Student: The target is a DUF2019 domain-containing protein from Eubacteriales, and the site is a mostly helical surface bordered by its C-terminal loop. The binder is a nanobody, numbered sequentially rather than by an antibody scheme.

Target: MEQVQRLIEEFITACMRLQESEEAGDYKTTNLQYDKLKKIRANLRTIGKHAFEEIIPLISNENIYVRYNAAFSIIPIEPEKARNTLNEIANSRGIIAFTSKMTLQEWDNGNLKFD

Starting binder: EVQLVESGGGQVETGGSLRLSCQASGSYPDGFTRAWFRQRPGKEREFVATIRHKDGKTTYGSSVKGRFTISRDNAKSTVYLQMNSLKPEDTAVYYCYAMNGEFFSWGQGTQVTVSS

Structure prediction before any mutation:
């Protein structure tokens, strides 16, 4: 689907912009990219399950922010793949490693909720 | 929609103390984990302290352990960083960070300057 492919491309672009802004300390851009990713997930959910599942291959993307956000997104549909990817990222360096560690802790505590 | 506002920064002499605050405002759902990061001049942003929402478990960066204490007041939606025995190398912009589910947010930062 052309619309779904466009949303997946926007997802990847937002993750790359998120990495640039977060590492540079640009908090406004960083917060905006997180909000954009939430909207993209919501749009994919609205289109349907098959559209949302197009996020799954992104857990193998070369960019660590793409991998993190993809793994986070697919927790409800592919929990074992999500956990393996989040663990890998949590054992790396930087802010995103901390974010992944906290995501795993919130997940283990039963505090993650998805629409 | 949650906004994080840091306060309490300023200038202090070596050996002094400061307490930073990070208040969450706006639509505030229960369950945020909060953390402090800092960026020293010419350095990458680095982890300082975190307090886990569920049980209040705290974790600290090695350079601040024993000198800094993170705490919270859930009634005020506020997290604190008590900084004691301050050194010139603690000079940095201190940032509050929050995450819960699909929500992630940084505050704008507050400057702490420790003079000799």
């Amino acid at each position: 689907m052309e619309q779904v492919q466009r949303l997946i491309e926007e997802f990847i672009t937002a993750c790359m912009r998120l990495q640039e802004s977060e590492e540079a300390g640009d908090y406004k851009t960083t917060n905006l990219q997180y909000d954009k990713l939430k909207k993209i997930r919501a749009n994919l959910r609205t289109i349907g399950k098959h559209a949302f599942e197009e996020i799954i291959p992104l857990i193998s993307n070369e960019n660590i922010y793409v991998r993190y956000n993809a793994a986070f997104s697919i927790i409800p549909i592919e929990p074992e793949k999500a956990r393996n990817t989040l663990n890998e990222i949590a054992n790396s360096r930087g802010i995103i490693a901390f974010t992944s560690k906290m995501t795993l802790q919130e997940w283990d505590n039963g505090n993650l909720k998805f629409d | 929609e949650v906004q994080l506002v840091e306060s309490g920064g300023g200038q202090v002499e070596t050996g002094g103390s400061l307490r930073l605050s990070c208040q969450a405002s706006g639509s505030y759902p229960d369950g945020f984990t909060r953390a402090w990061f800092r960026q020293r001049p010419g350095k990458e942003r680095e982890f300082v302290a975190t307090i886990r929402h569920k049980d209040g478990k705290t974790t600290y960066g090695s350079s601040v352990k024993g000198r800094f204490t993170i705490s919270r007041d859930n009634a005020k939606s506020t997290v604190y960083l008590q900084m004691n025995s301050l050194k010139p190398e603690d000079t940095a912009v201190y940032y509050c960070y929050a995450m819960n589910g699909e929500f992630f947010s940084w505050g704008q930062g507050t400057q702490v300057t420790v003079s000799s």

What does K54Y do in the binder's CDR2?

Tutor: All the structures and outcomes here are computed, so they are plausible predictions that no measurement has confirmed. Lys54 hydrogen-bonds to the backbone of target Asn109 and rests against Asn111. The variant scores level with the starting design, which remains our baseline. Tyrosine lies against target Asn109 without that bond, but binder His53 gains one to target Glu106, which may compensate.

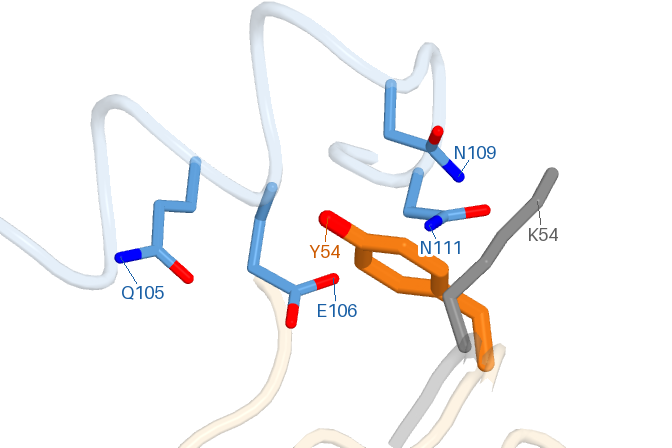
K54Y near target Gln105, Glu106, Asn109 and Asn111, with the old side chain gray, the new one orange and target residues blue. Each close-up shows one of several predicted models, with close polar atoms joined by dashes; a bond that most other predictions lack is treated as absent in the text.

Student: What about R52F, in the same loop?

Tutor: Arg52 only grazes target Gln105, Glu106 and Asn109. This variant scores above the baseline and replaces it. Phenylalanine settles against target Gln105, so a ring probably fits this surface better than a flexible, charged chain.

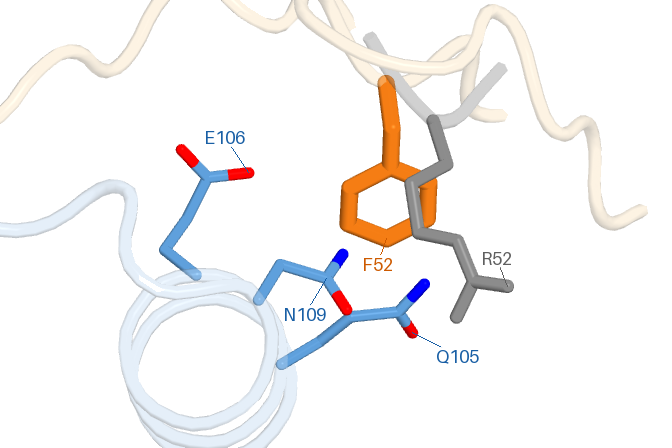
R52F beside target Gln105, Glu106 and Asn109.

Student: In CDR3, Phe103 has no lasting contact with the target. How does F103R fare?

Tutor: It scores above the baseline and is carried forward. Arginine lies against target Lys38, although both are positive. The added contact, or the removal of an exposed hydrophobic ring, may outweigh the repulsion.

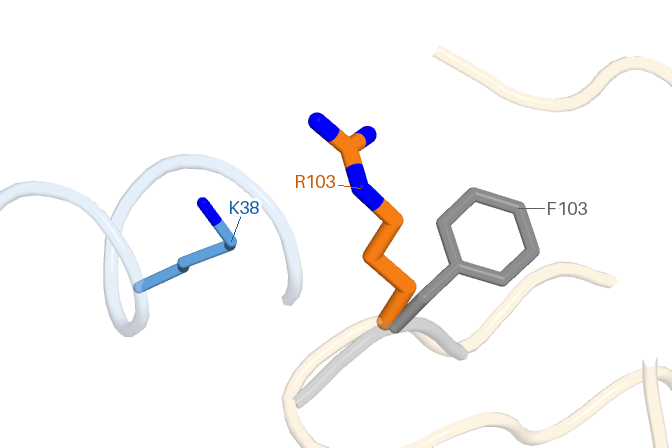
F103R beside target Lys38.

Student: Next door, Glu102 forms salt bridges with target Arg41 and Arg45, touches Lys38, Phe72 and Phe114, and bonds to the Asp115 backbone. What happens with E102G?

Tutor: The variant scores far below the baseline. Glycine merely brushes target Tyr34, Tyr68 and Phe72. Losing the side chain removes both charge pairing and packing, and either could account for the drop.

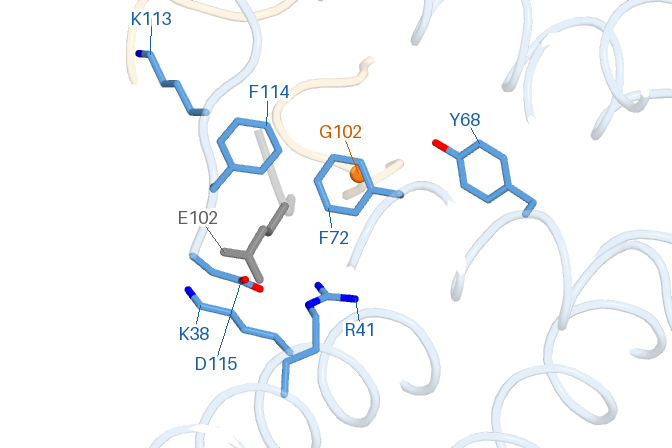
E102G among target Lys38, Arg41, Phe72, Phe114 and Asp115.

Student: And G101D, where the CDR3 glycine only skims target Phe72 and Lys113?

Tutor: That scores far below the baseline. Aspartate contacts target Leu112 and Lys113, bonding to the latter's backbone. However, binder Glu102 loses its salt bridges to target Arg41 and Arg45 and pairs with Lys38 instead. The new contacts seem to come at the expense of more valuable ones.

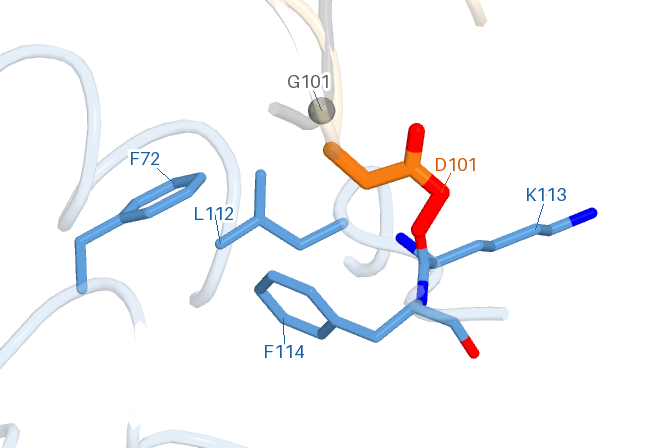
G101D near target Phe72, Leu112, Lys113 and Phe114.

Student: Phe104 in CDR3 sits against target Tyr34 and Phe72. What does F104A do?

Tutor: It scores about the same as the baseline and is not kept. The alanine backbone hydrogen-bonds to target Tyr34, and the binder shifts, bringing its Val2 to target Asn31 and its Gln3 to target Tyr27. Those contacts may offset the missing ring.

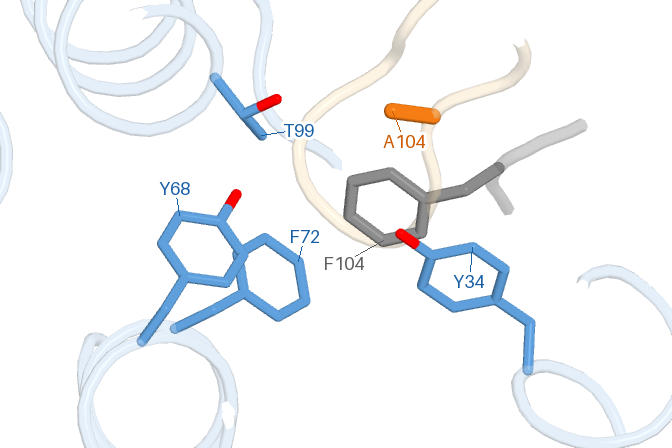
F104A near target Tyr34, Tyr68, Phe72 and Thr99.

Student: At the base of CDR3, Tyr97 leans on target Met102. How about Y97K?

Tutor: This one scores far below the baseline, even though lysine makes a salt bridge with target Glu22 and hydrogen bonds to Tyr34 and Thr99. These probably fail to repay the cost of losing aromatic packing and stripping water from a charge.

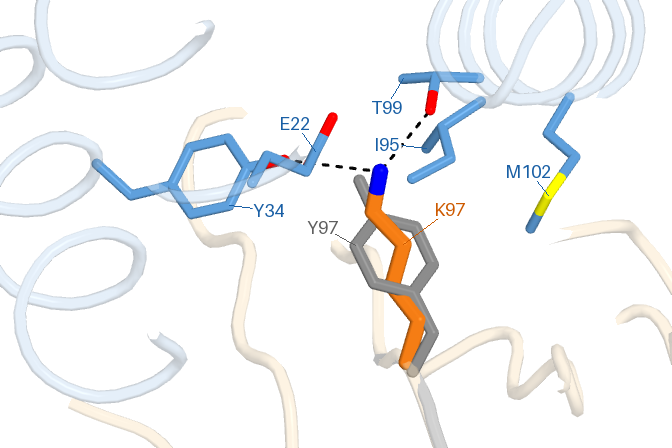
Y97K among target Glu22, Tyr34, Thr99 and Met102.

Student: Back to binder Glu102 and its salt bridges with target Arg41 and Arg45. What comes of E102Q?

Tutor: It scores far below the baseline. Glutamine retains only the contact with target Phe72. Because it is nearly the same size as glutamate but neutral, the result suggests that the negative charge holds this side chain in place.

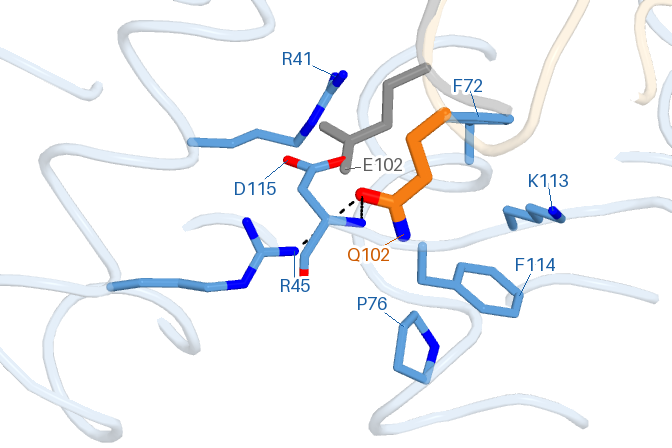
E102Q near target Arg41, Arg45, Phe72 and Phe114.

Student: What if Y97H puts a different ring where tyrosine meets target Met102?

Tutor: The variant scores far below the baseline. Histidine finds no stable partner on the target. Taken with the lysine result, this suggests that the position needs tyrosine's larger, more hydrophobic ring.

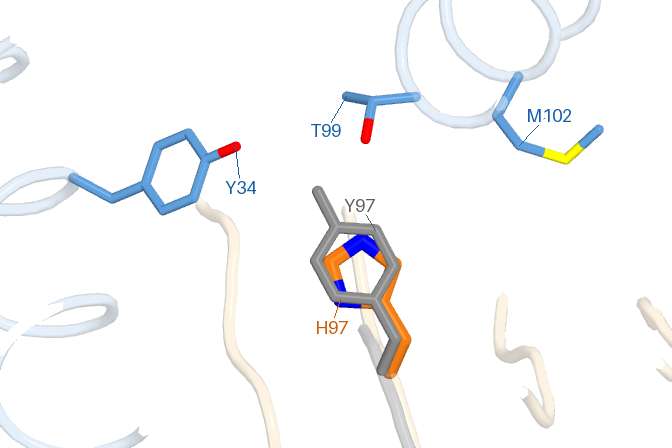
Y97H near target Tyr34, Thr99 and Met102.

Student: And F104V, replacing the ring that touches target Tyr34 and Phe72?

Tutor: It scores on a par with the baseline, so phenylalanine stays. Valine contacts target Tyr34 and Thr99, while binder Phe52 gains contact with target Met102 and binder Tyr97 loses it. A smaller hydrophobic residue seems tolerable in this background, with some rearrangement.

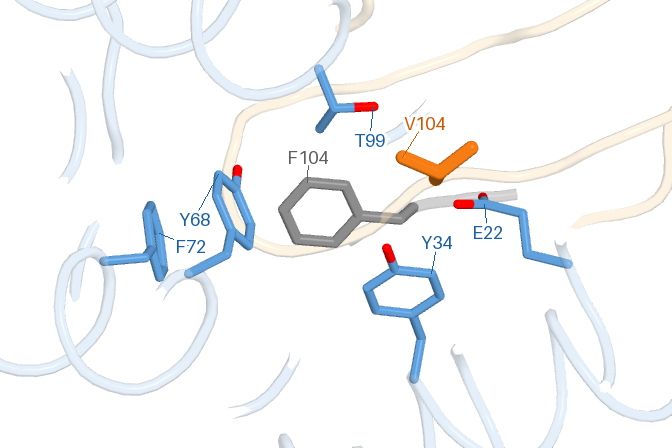
F104V near target Tyr34, Tyr68, Phe72 and Thr99.

Student: Binder Lys54 still bonds to the backbone of target Asn109 and touches Asn111. What does K54R do?

Tutor: It scores far below the baseline. Arginine keeps the bond and rests on target Asn109 instead of Asn111, while binder Arg103 loses target Lys38. Since tyrosine also gives up Asn111 without penalty, the contacts do not clearly explain so large a drop.

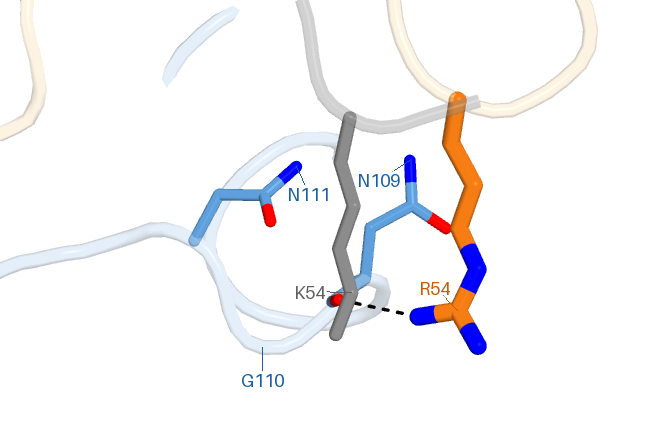
K54R beside target Asn109, Gly110 and Asn111.

Student: Asn100 in CDR3 makes no persistent target contact. What about N100K?

Tutor: This variant scores above the baseline and becomes the new one. Lysine has no regular partner on the target either, so direct contacts offer no explanation. An effect on loop shape or overall charge is possible.

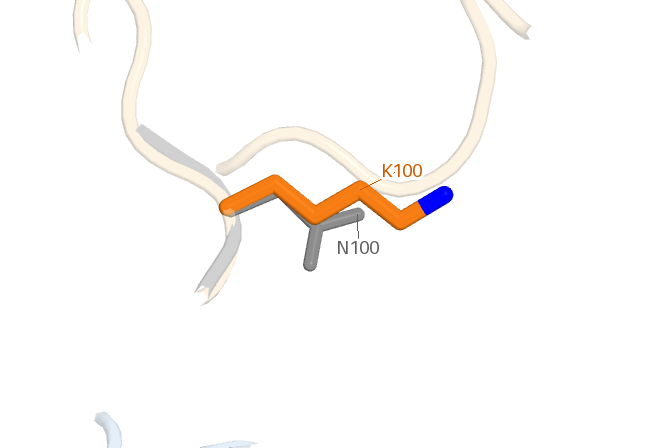
N100K, with no target residue near enough to be drawn.

Student: With Lys100 in place, binder Phe104 still meets target Tyr34 and Phe72. How does F104A fare here?

Tutor: Now it scores far below the baseline. Alanine touches target Tyr34 but not Phe72, and the contacts from the binder's N-terminus do not appear. The earlier tolerance may have depended on that shifted arrangement. A substitution that is neutral in one background can be costly in another.

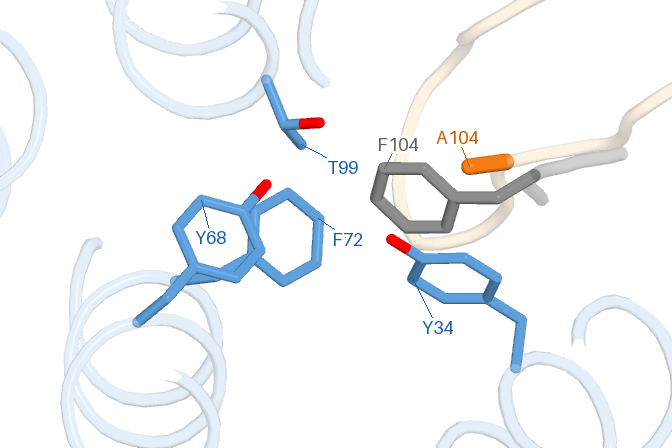
F104A in the Lys100 background, near target Tyr34, Tyr68, Phe72 and Thr99.

Student: In CDR1, Thr33 touches target Glu106 and hydrogen-bonds to it. What happens with T33L?

Tutor: The result is a variant that scores far below the baseline. Leucine contacts target Met102, while binder Ala35 and Tyr97 lose their hold on that residue. The likely costs are the missing hydroxyl bond and crowding by a bulkier side chain.

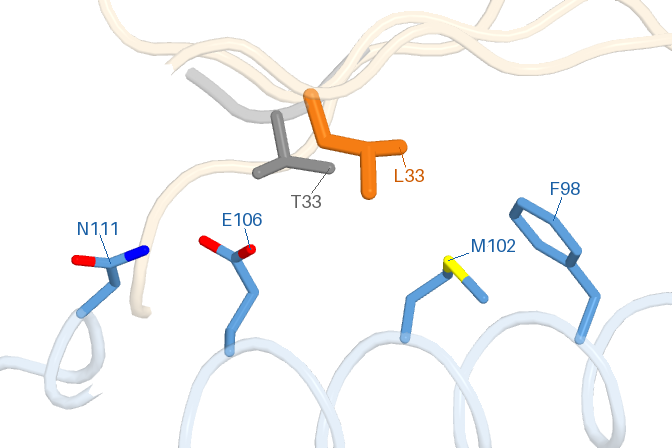
T33L near target Phe98, Met102, Glu106 and Asn111.

Student: What does E102G do on this baseline, where the glutamate still bridges target Arg41 and Arg45?

Tutor: Again it scores far below. Glycine makes only glancing contact with target Arg41 and Phe72. Binder Met99 picks up target Thr103 and Glu106, but apparently these cannot replace what glutamate provides.

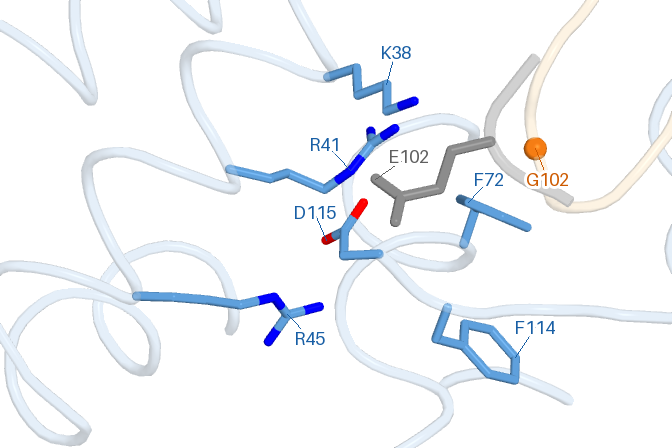
E102G in the Lys100 background, near target Lys38, Arg41, Arg45 and Phe72.

Student: Met99 in CDR3 lies against target Met102. How about M99L?

Tutor: It scores far below the baseline. Leucine keeps that contact and adds target Glu106, so no lost contact explains the result. Perhaps its branched shape fits less comfortably than the slender, flexible methionine.

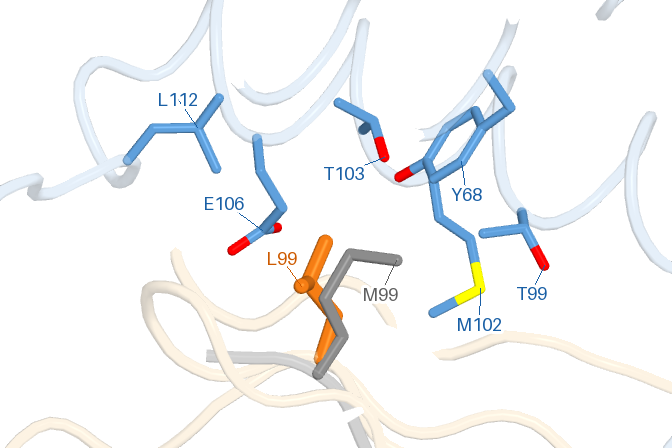
M99L among target Thr99, Met102, Thr103 and Glu106.

Student: And E102W, putting a large aromatic group where glutamate pairs with the two target arginines?

Tutor: That variant scores far below the baseline. Tryptophan spreads across target Arg41, Phe72, Ser73, Pro76 and Phe114, and hydrogen-bonds to Asp115 and the Lys113 backbone. Like glycine and glutamine, it cannot form the salt bridges, which points again to charge mattering more than contact area here.

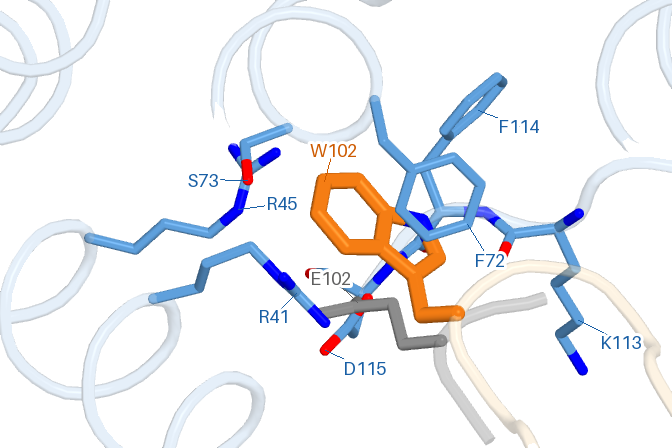
E102W among target Arg41, Arg45, Phe72, Lys113 and Asp115.

Student: Ser105 in CDR3 hydrogen-bonds to target Asn31. What does S105T change?

Tutor: It scores about even with the baseline and is not adopted. Threonine makes the same bond, and its extra methyl group appears to matter little.

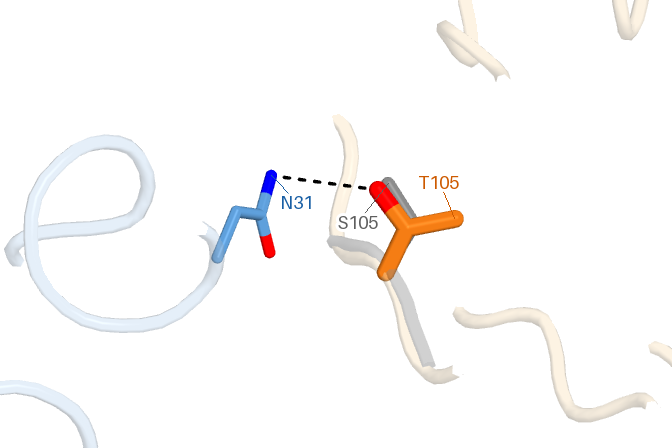
S105T beside target Asn31.

Student: Which design comes out best overall?

Tutor: The one carrying R52F, N100K and F103R. It scores far above the starting design, and its interface is predicted with confidence.

Final binder: EVQLVESGGGQVETGGSLRLSCQASGSYPDGFTRAWFRQRPGKEREFVATIFHKDGKTTYGSSVKGRFTISRDNAKSTVYLQMNSLKPEDTAVYYCYAMKGERFSWGQGTQVTVSS

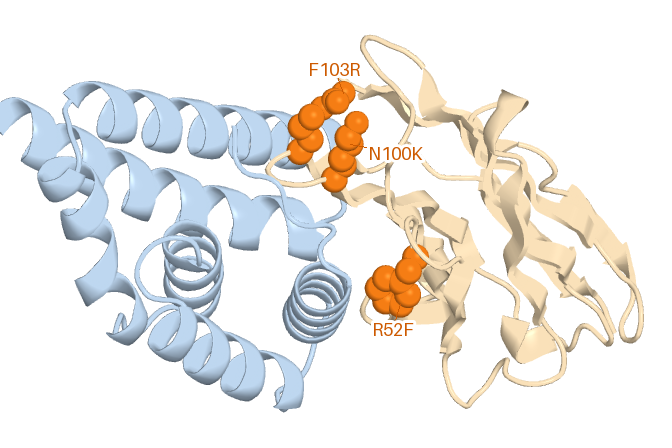
The final complex, with the target pale blue, the binder pale orange and the side chains changed by R52F, N100K and F103R as orange spheres.

Student: So what does this target want from a binder?

Tutor: The predictions favor a CDR3 with negatively charged Glu102 facing target Arg41 and Arg45. They also favor aromatic Tyr97 and flexible Met99 against target Met102, and binder Phe104 against target Tyr34 and Phe72, though smaller residues are tolerated there in one background. Elsewhere on the binder, they prefer the small, hydroxyl-bearing Thr33 for target Glu106 and a ring at position 52 for target Gln105. Binder Lys100 and Arg103 help for less certain reasons, and either serine or threonine serves at 105.

The framework adds modelled hydrophobic contacts that no variant tests, including binder Phe37 and Phe47 on target Phe98, and binder Trp106 on target Ile95.

On the binder, the predictions argue against neutralizing Glu102, putting aspartate at 101, using lysine or histidine at 97, or placing leucine at 33. Even the conservative K54R and M99L score far below their baselines, so neither chemical similarity nor extra contacts guarantees better predicted binding.